Substitutions in a minibinder against a cyanobacterial cyclic nucleotide-binding domain-containing protein

The starting design is a 92-residue minibinder that lays its first two helices against a mostly helical site on a cyclic nucleotide-binding domain-containing protein from Cyanobacteriota. Every structure and binding outcome here is computed, not measured.

Target sequence: MTDRRKKALFILGELNNDDLDWIIQKAKKEILQPGATLIYEGRQIDALYIVLKGTLSVLIDPEGHKELARISGGELVGEISFIDTRPPLATVKAIEETHVLAIPRRQLVTKIQHDTGFASRFYYGISLCLSDRMRGTVRRLEYGRSIDEGDTEEEDVNPSVLDNLALAQAKFNWLMQNARG

Starting binder sequence: GSAEKRAALGAINKLANQVRFLAFFFENAGNSEEEKDELVKIAERLADRLGKRYGIKKKTVKKLKKAAREAKDKTFEEIKKELDDIIKEAAQ

The predicted pose of the binder on its target:
């Protein structure tokens, strides 16, 4: 995994050892075959997913197969539902064999309610993730129809954020090694 | 003032959490010495940067960096105790 700005790394960079242990104990590794659907548009999501490896396609018209985006290892699926409780706006399908770590929604909500430290770290990580997405969107709109190279990391010259994400990579590797099916 | 002290303590806690993870990771994973050295170097660089940004005392930054280097050779519990002492001293 070469992109240090992967969404899960923002969250993992904020989590401590006890948080990671909790995730390992509660989460379940799921293996999706090509074509399997992870998220159905309009259906409640019952877990937060961290993509461990593989590729998912985000589809706005599943019947017409119009793809908005692709999601790969180190990315999140379902993080928005912890901010906005509405059903997902797109269907998410595996393009190839894909491994995800599923953190059950019910247990995550309970953890957040009973552990304010965890809640603070978790939501701050989500905020960083959403901020990164917003900066990318603003940059694309600012440049109009033409997108120049190197556009996302040049404005964020905070090397300590990059170092924190590099350490988060080790946390992600730990989750990959210890996630159970 | 008080807000600045709270920000510095927050940064110290964040650094300590990273070093705590490295100690755990090195104790429980089959990392090569090269991998350990690389991660320690990153943690030390982060400590220097956050130390400058949040005005963390140089003594505290040095202690955090020393703990990161020692994570390669000490147990998780030993490092955890050292980090707890560093946080407690900084909060005074």
């Amino acid at each position: 995994m070469t992109d240090r700005r992967k969404k899960a790394l923002f969250i993992l960079g904020e989590l401590n050892n006890d948080d990671l242990d909790w995730i390992i104990q509660k989460a379940k590794k799921e293996i999706l075959q090509p074509g399997a659907t992870l998220i159905y548009e309009g259906r409640q999501i019952d877990a937060l997913y961290i993509v461990l490896k593989g590729t998912l396609s985000v589809l706005i018209d599943p019947e017409g197969h119009k793809e908005l985006a692709r999601i790969s290892g180190g990315e999140l699926v379902g993080e928005i539902s912890f901010i906005d409780t509405r059903p997902p706006l797109a269907t998410v399908k595996a393009i190839e064999e894909t491994h995800v770590l599923a953190i059950p929604r019910r247990q995550l909500v309970t953890k957040i309610q009973h552990d304010t430290g965890f809640a603070s770290r978790f939501y701050y990580g989500i905020s960083l993730c959403l901020s990164d997405r917003m900066r990318g969107t603003v940059r694309r709109l600012e440049y109009g129809r033409s997108i120049d190279e190197g556009d996302t990391e040049e404005e964020d010259v905070n090397p300590s954020v990059l170092d924190n994400l590099a350490l988060a990579q080790a946390k992600f590797n730990w989750l990959m090694q210890n996630a159970r099916g | 003032g008080s807000a600045e002290k709270r920000a510095a303590l927050g940064a110290i806690n964040k650094l300590a959490n990273q070093v705590r993870f490295l100690a755990f990771f090195f104790e429980n994973a089959g990392n090569s010495e090269e991998e350990k050295d690389e991660l320690v170097k990153i943690a030390e660089r982060l400590a220097d940067r956050l130390g400058k940004r949040y005005g963390i005392k140089k003594k505290t930054v040095k202690k955090l960096k020393k703990a990161a280097r020692e994570a390669k050779d000490k147990t998780f519990e030993e490092i955890k105790k050292e980090l707890d002492d560093i946080i407690k001293e900084a909060a005074q």

On binder helix 1, Phe21 sits among target Asn17, Leu20, Ala170 and Lys171, while binder Phe24 and Phe25 rest against target Trp174. Binder Lys14 and Gln18 add polar contacts. Helix 2 brings aliphatic side chains and two arginines to the surface around target Asp163.

Round 1 changes binder alanine 29 to leucine and arginine 53 to tyrosine; predicted classification: strongly affinity-reducing. Ala29, in a loop, only grazes target Gln177, as Arg53 on helix 2 does target Asn158. The variant cannot be placed reliably, which such marginal contacts do not explain.

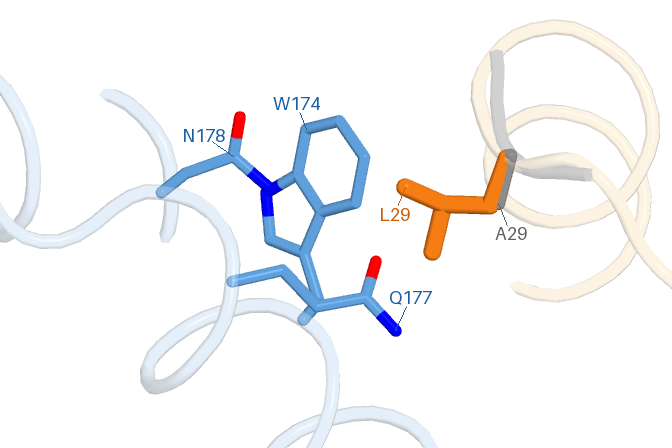
Alanine 29 to leucine on the earlier pose near target Trp174, Gln177 and Asn178, with the old side chain gray, the new one orange and target residues blue. In every panel, a dashed line is a polar contact in that particular model; the description keeps to bonds found in a majority of the models.

Round 2 takes binder phenylalanine 24 to leucine, which is expected to strengthen the complex. Both side chains reach from helix 1 to target Trp174, and binder Phe25 now also meets target Asn173. The smaller leucine may keep the hydrophobic contact while letting its neighbor settle closer. This variant becomes the parent, the best design so far and the base for further substitutions.

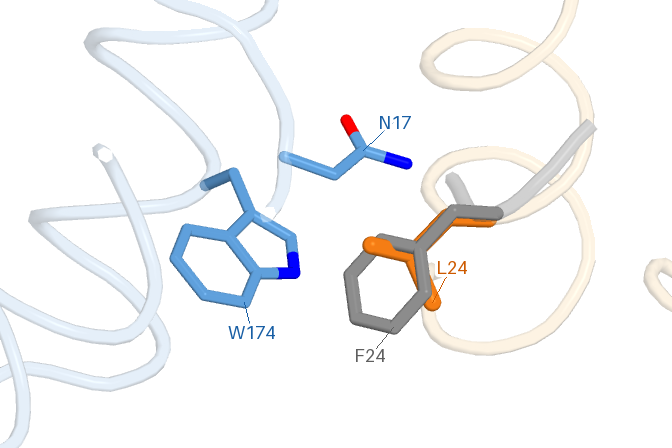
Phenylalanine 24 to leucine, with target Asn17 and Trp174.

Round 3, binder phenylalanine 21 to tyrosine with leucine 24 to tryptophan, gives a large loss in predicted affinity. In the parent, both residues touch target Trp174, and Phe21 retains its other partners. No dependable binding arrangement remains. An added hydroxyl and a bulky indole could crowd this patch, though their effects cannot be separated.

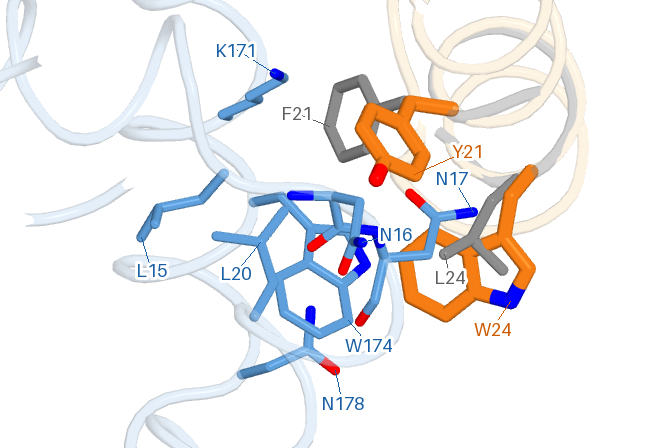
Phenylalanine 21 to tyrosine and leucine 24 to tryptophan, overlaid on the parent's pose by target Asn17, Leu20 and Trp174.

Round 4 changes binder phenylalanine 21 to methionine alone, and by the model's reckoning this is a far weaker binder than the parent. The packing against target Leu20, Ala170 and Trp174 gives way to an uncertain placement. Methionine is hydrophobic too, so the flat, rigid shape of the ring probably matters.

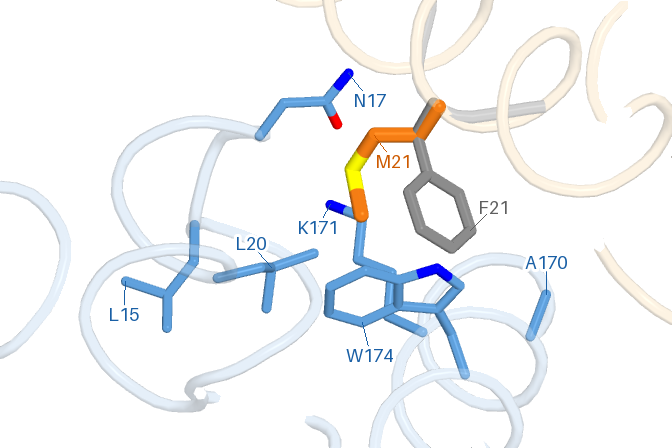
Phenylalanine 21 to methionine on the parent's pose, among target Leu20, Ala170, Lys171 and Trp174.

In round 5, modeling suggests that with glycine 10 to leucine and phenylalanine 21 to leucine, the binder loses much of its affinity. Gly10, on helix 1, has no persistent target contact, whereas Phe21 is central. The variant finds no convincing position. Losing the ring is a plausible cause, but Leu10 may contribute.

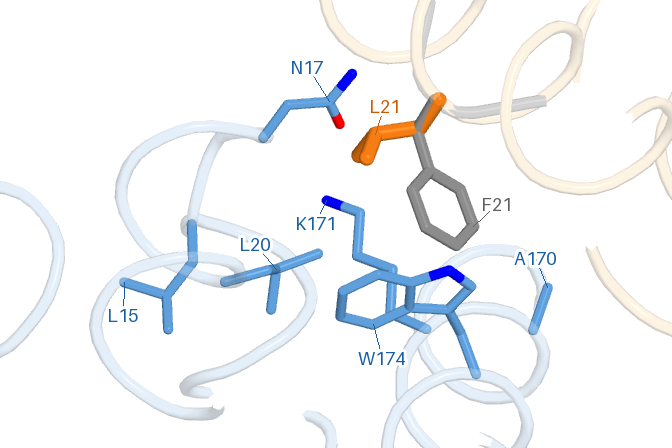
Phenylalanine 21 to leucine on the parent's pose, with target Leu20, Ala170 and Trp174.

If phenylalanine 21 goes to tryptophan and leucine 22 to phenylalanine, as in round 6, the binder is predicted to bind far worse. In the parent, Leu22 lies against target Leu167, beside the patch that holds binder Phe21. Enlarging both helix 1 residues may overfill the interface, although the modeled complex is too uncertain to show it.

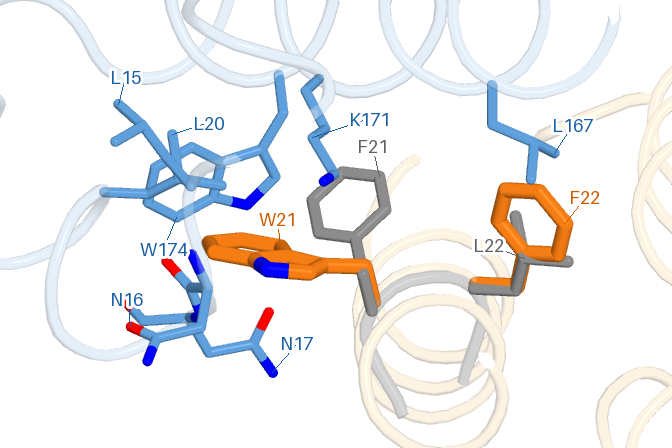
Phenylalanine 21 to tryptophan and leucine 22 to phenylalanine on the parent's pose, near target Leu20, Leu167 and Trp174.

Round 7 pairs binder phenylalanine 21 to asparagine with leucine 46 to aspartate; predicted classification: strongly affinity-reducing. Leu46, on helix 2, covers target Ser160 and Asp163, so an aspartate there would bring like charges together. Asparagine also puts a small polar group where the ring was. Either could explain why the variant has no settled position.

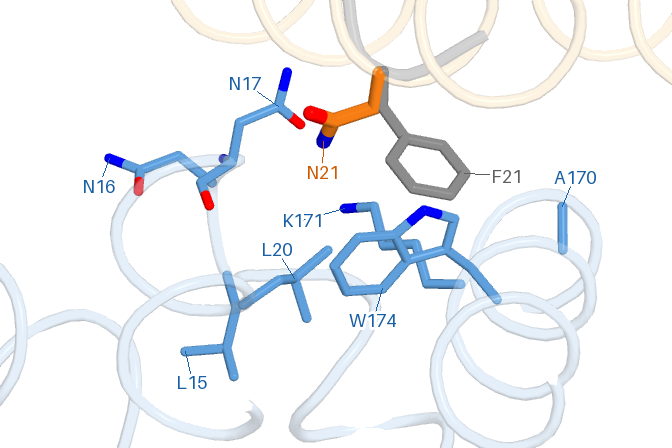
Phenylalanine 21 to asparagine, laid onto the parent's pose beside target Asn17, Leu20 and Ala170.

Round 8, binder phenylalanine 25 to isoleucine and isoleucine 42 to methionine, is expected to weaken the complex greatly. The parent's Phe25 meets target Ala170, Asn173 and Trp174, and its Ile42, on helix 2, fits against target Asp163, Ala166 and Leu167. The new contacts cannot be assigned. Both replacements are hydrophobic, which suggests a problem of shape at one position or both.

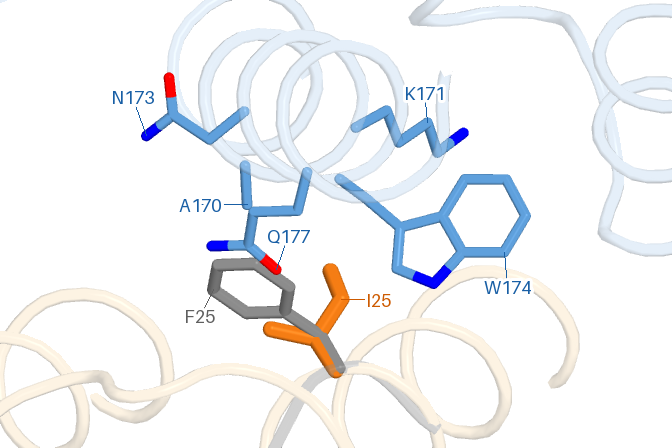
Phenylalanine 25 to isoleucine on the parent's pose, facing target Ala170, Asn173 and Trp174.

Round 9 tests binder phenylalanine 21 to glutamine against the target: a large loss in computed affinity. No trustworthy pose survives. A flexible, polar amide is probably a poor substitute for a ring against the nonpolar surfaces of target Leu20, Ala170 and Trp174.

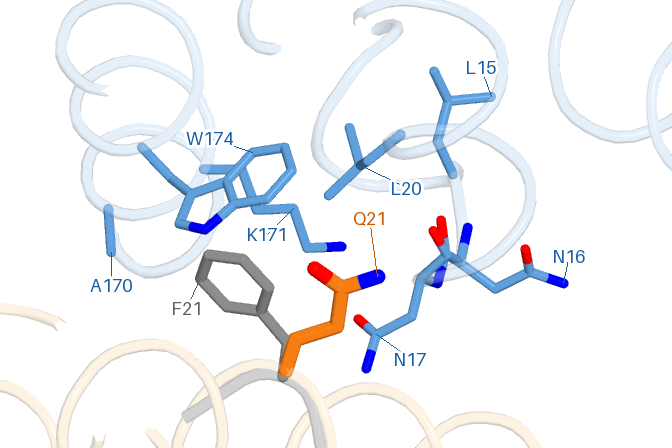
Phenylalanine 21 to glutamine on the parent's pose, with target Leu20, Lys171 and Trp174.

Round 10 changes binder arginine 20 to glutamate and arginine 49 to phenylalanine, and the model rates the variant a much weaker binder than the parent. Arg20, on helix 1, only brushes target Asn17, but Arg49, on helix 2, leans on target Pro159 and forms a salt bridge with target Asp163. Phenylalanine cannot supply that charge, which may be part of why the placement becomes unreliable.

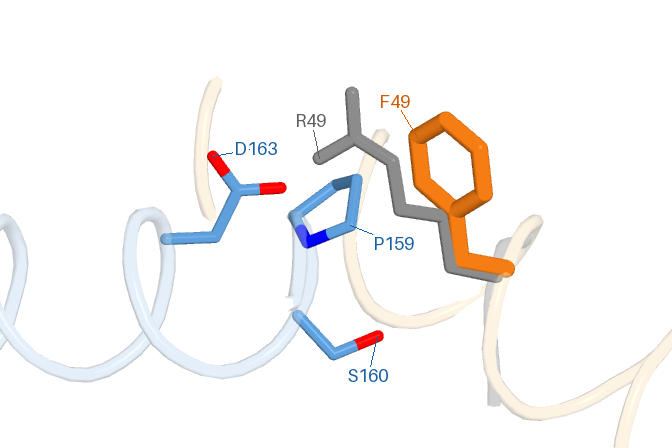
Arginine 49 to phenylalanine on the parent's pose, by target Pro159, Ser160 and Asp163.

In round 11, modeling suggests that upon lysine 14 to tyrosine and phenylalanine 21 to leucine, the binder roughly retains its affinity. It sits differently, however. Binder position 14 trades a salt bridge with target Glu14 for packing against target Val58 and Leu68, and binder Leu21 meets target Glu79, Ile80, Ile83 and Leu130. This is no evidence that leucine suits the original site, and the round 2 design remains the parent.

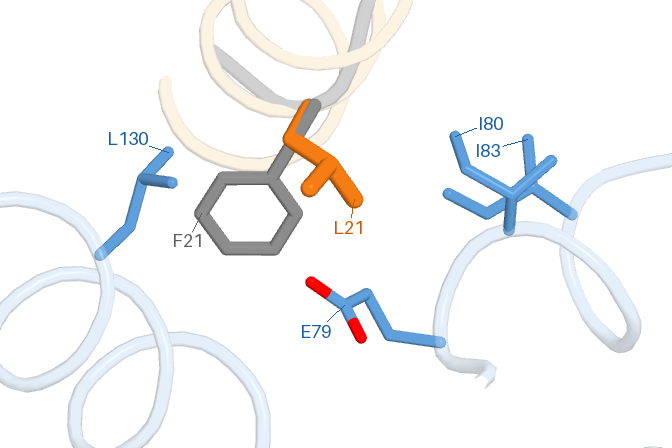
Phenylalanine 21 to leucine, with the parent laid onto the variant's pose at target Glu79, Ile80, Ile83 and Leu130.

With glutamine 18 to glycine and phenylalanine 25 to arginine in round 12, the binder is expected to bind far worse. Gln18 hydrogen-bonds to target Asn164, Lys171 and the backbone of Gly13, and lies against target Leu167. Glycine removes that side chain and tends to loosen helices, while arginine brings charge to the nonpolar patch at target Ala170 and Trp174. Either may account for the lack of a clear pose.

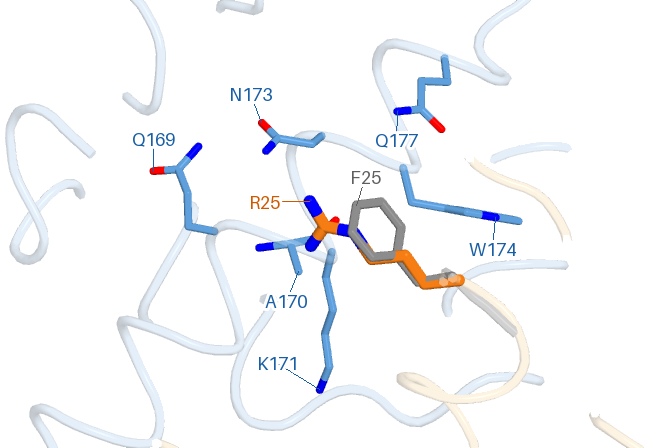
Phenylalanine 25 to arginine on the parent's pose, near target Ala170, Lys171 and Trp174.

Round 13 combines binder arginine 45 to lysine with arginine 53 to alanine; predicted classification: strongly affinity-reducing. Arg45, on helix 2, both rests on target Asp163 and pairs with its charge, while binder Arg53 hardly reaches target Asn158. The variant does not dock convincingly. Lysine keeps the charge but lacks arginine's flat guanidinium group, a possible cause that this pair does not isolate.

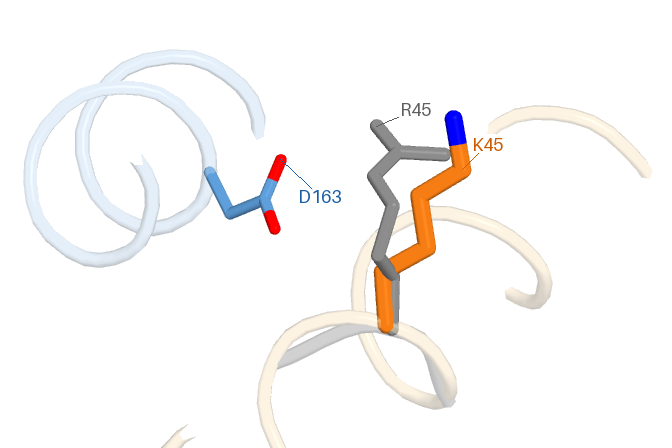
Arginine 45 to lysine on the parent's pose, opposite target Asp163.

Round 14, binder isoleucine 42 to leucine, is expected to weaken the complex. The binder adopts another pose, with residue 42 leaving target Asp163, Ala166 and Leu167 for target Met134 and Arg135. The two side chains differ only in branching, so the original site appears to prefer isoleucine's shape, consistent with round 8.

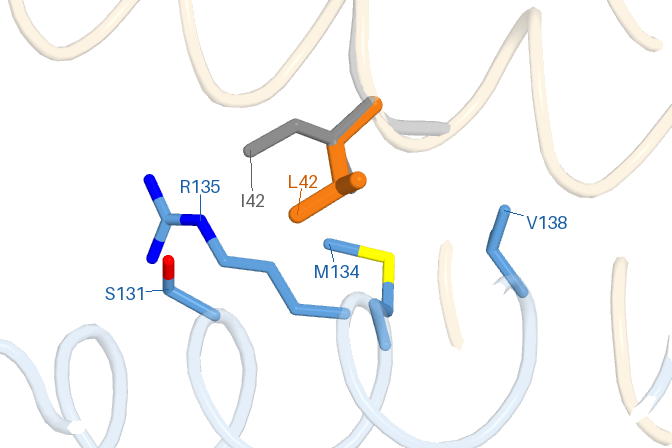
Isoleucine 42 to leucine, with the parent laid onto the variant's pose near target Met134 and Arg135.

Round 15 tests binder phenylalanine 76 to leucine with glutamate 82 to lysine: a large gain in predicted affinity. Both lie on helix 4. Residue 76 only skims target Asn17 before and after, and residue 82 has no lasting target contact in either form. Packing against target Asn17 passes from binder Phe21 to Leu24. These contacts do not explain so large a gain, and changes in the binder's own packing or charge may contribute. Both substitutions enter the parent.

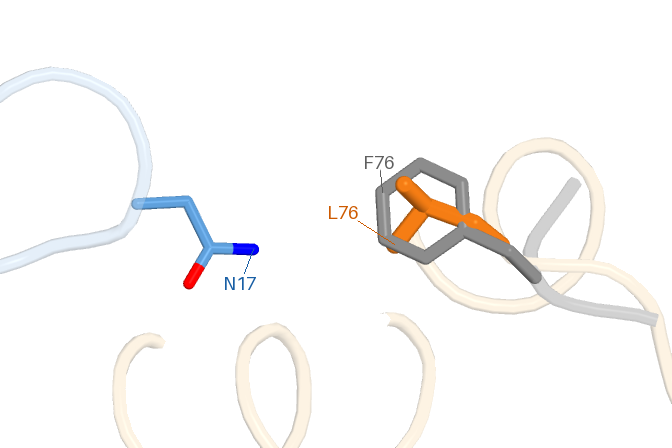
Phenylalanine 76 to leucine, with target Asn17.

Round 16 changes binder phenylalanine 25 to leucine and arginine 53 to glutamate, and by the model's reckoning this is a stronger binder than the parent. Where Phe25 presses against target Ala170, Asn173 and Trp174, Leu25 makes only light contact with Ala170 and Trp174. Binder Glu53 keeps a faint contact with target Asn158 and adds one with target Ser160. The ring at position 25 thus seems dispensable here, but the contacts do not reveal which substitution helps. Both are kept.

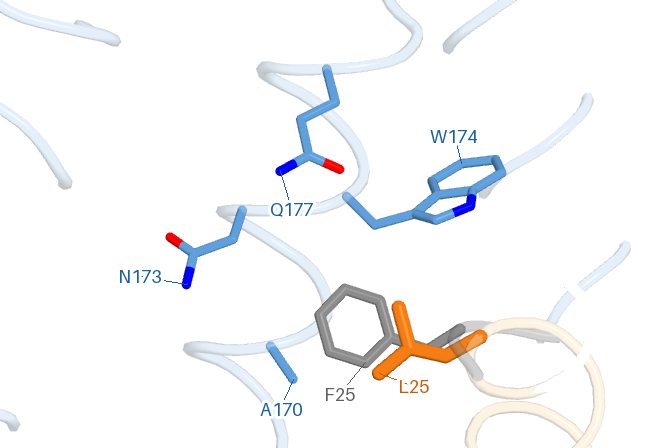
Phenylalanine 25 to leucine, with target Ala170, Asn173 and Trp174.

The round 16 design is the best of the series, with a confidently modeled interface and far better predicted binding than the start. It differs from the start by Leu24, Leu25, Glu53, Leu76 and Lys82.

Final binder sequence: GSAEKRAALGAINKLANQVRFLALLFENAGNSEEEKDELVKIAERLADRLGKEYGIKKKTVKKLKKAAREAKDKTLEEIKKKLDDIIKEAAQ

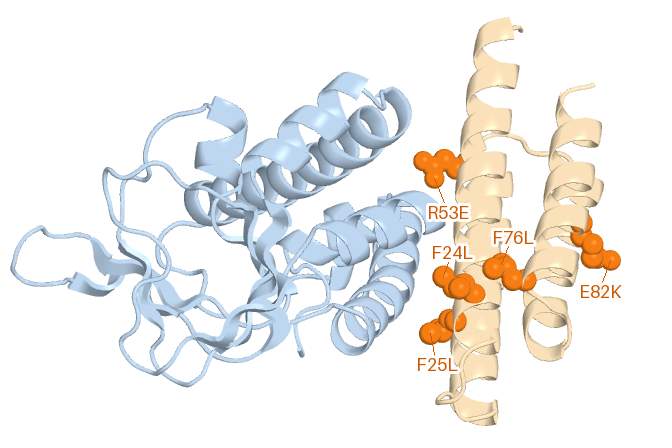
The final complex, with the target pale blue, the binder pale orange and side chains that differ from the start as orange spheres.

Against this target, the predictions favor a phenylalanine at binder position 21, seated among target Leu20, Ala170, Lys171 and Trp174; no variant replacing it reliably holds the site. Beside it they favor leucine at 24 and accept leucine at 25. The best design also keeps binder Gln18 for its hydrogen bonds and Lys14 opposite target Glu14. On helix 2, the predictions favor isoleucine at 42, with binder Leu39 and Leu46 providing further packing and Arg45 and Arg49 paired with target Asp163, although support for most of these is indirect. Binder Leu76 with Lys82, and Leu25 with Glu53, are favored as pairs. The modeling argues against reshaping binder position 21 or 42 and, less certainly, against extra bulk at 22 or 24, charge at 25 or 46, and giving up Gln18 or either arginine that faces target Asp163.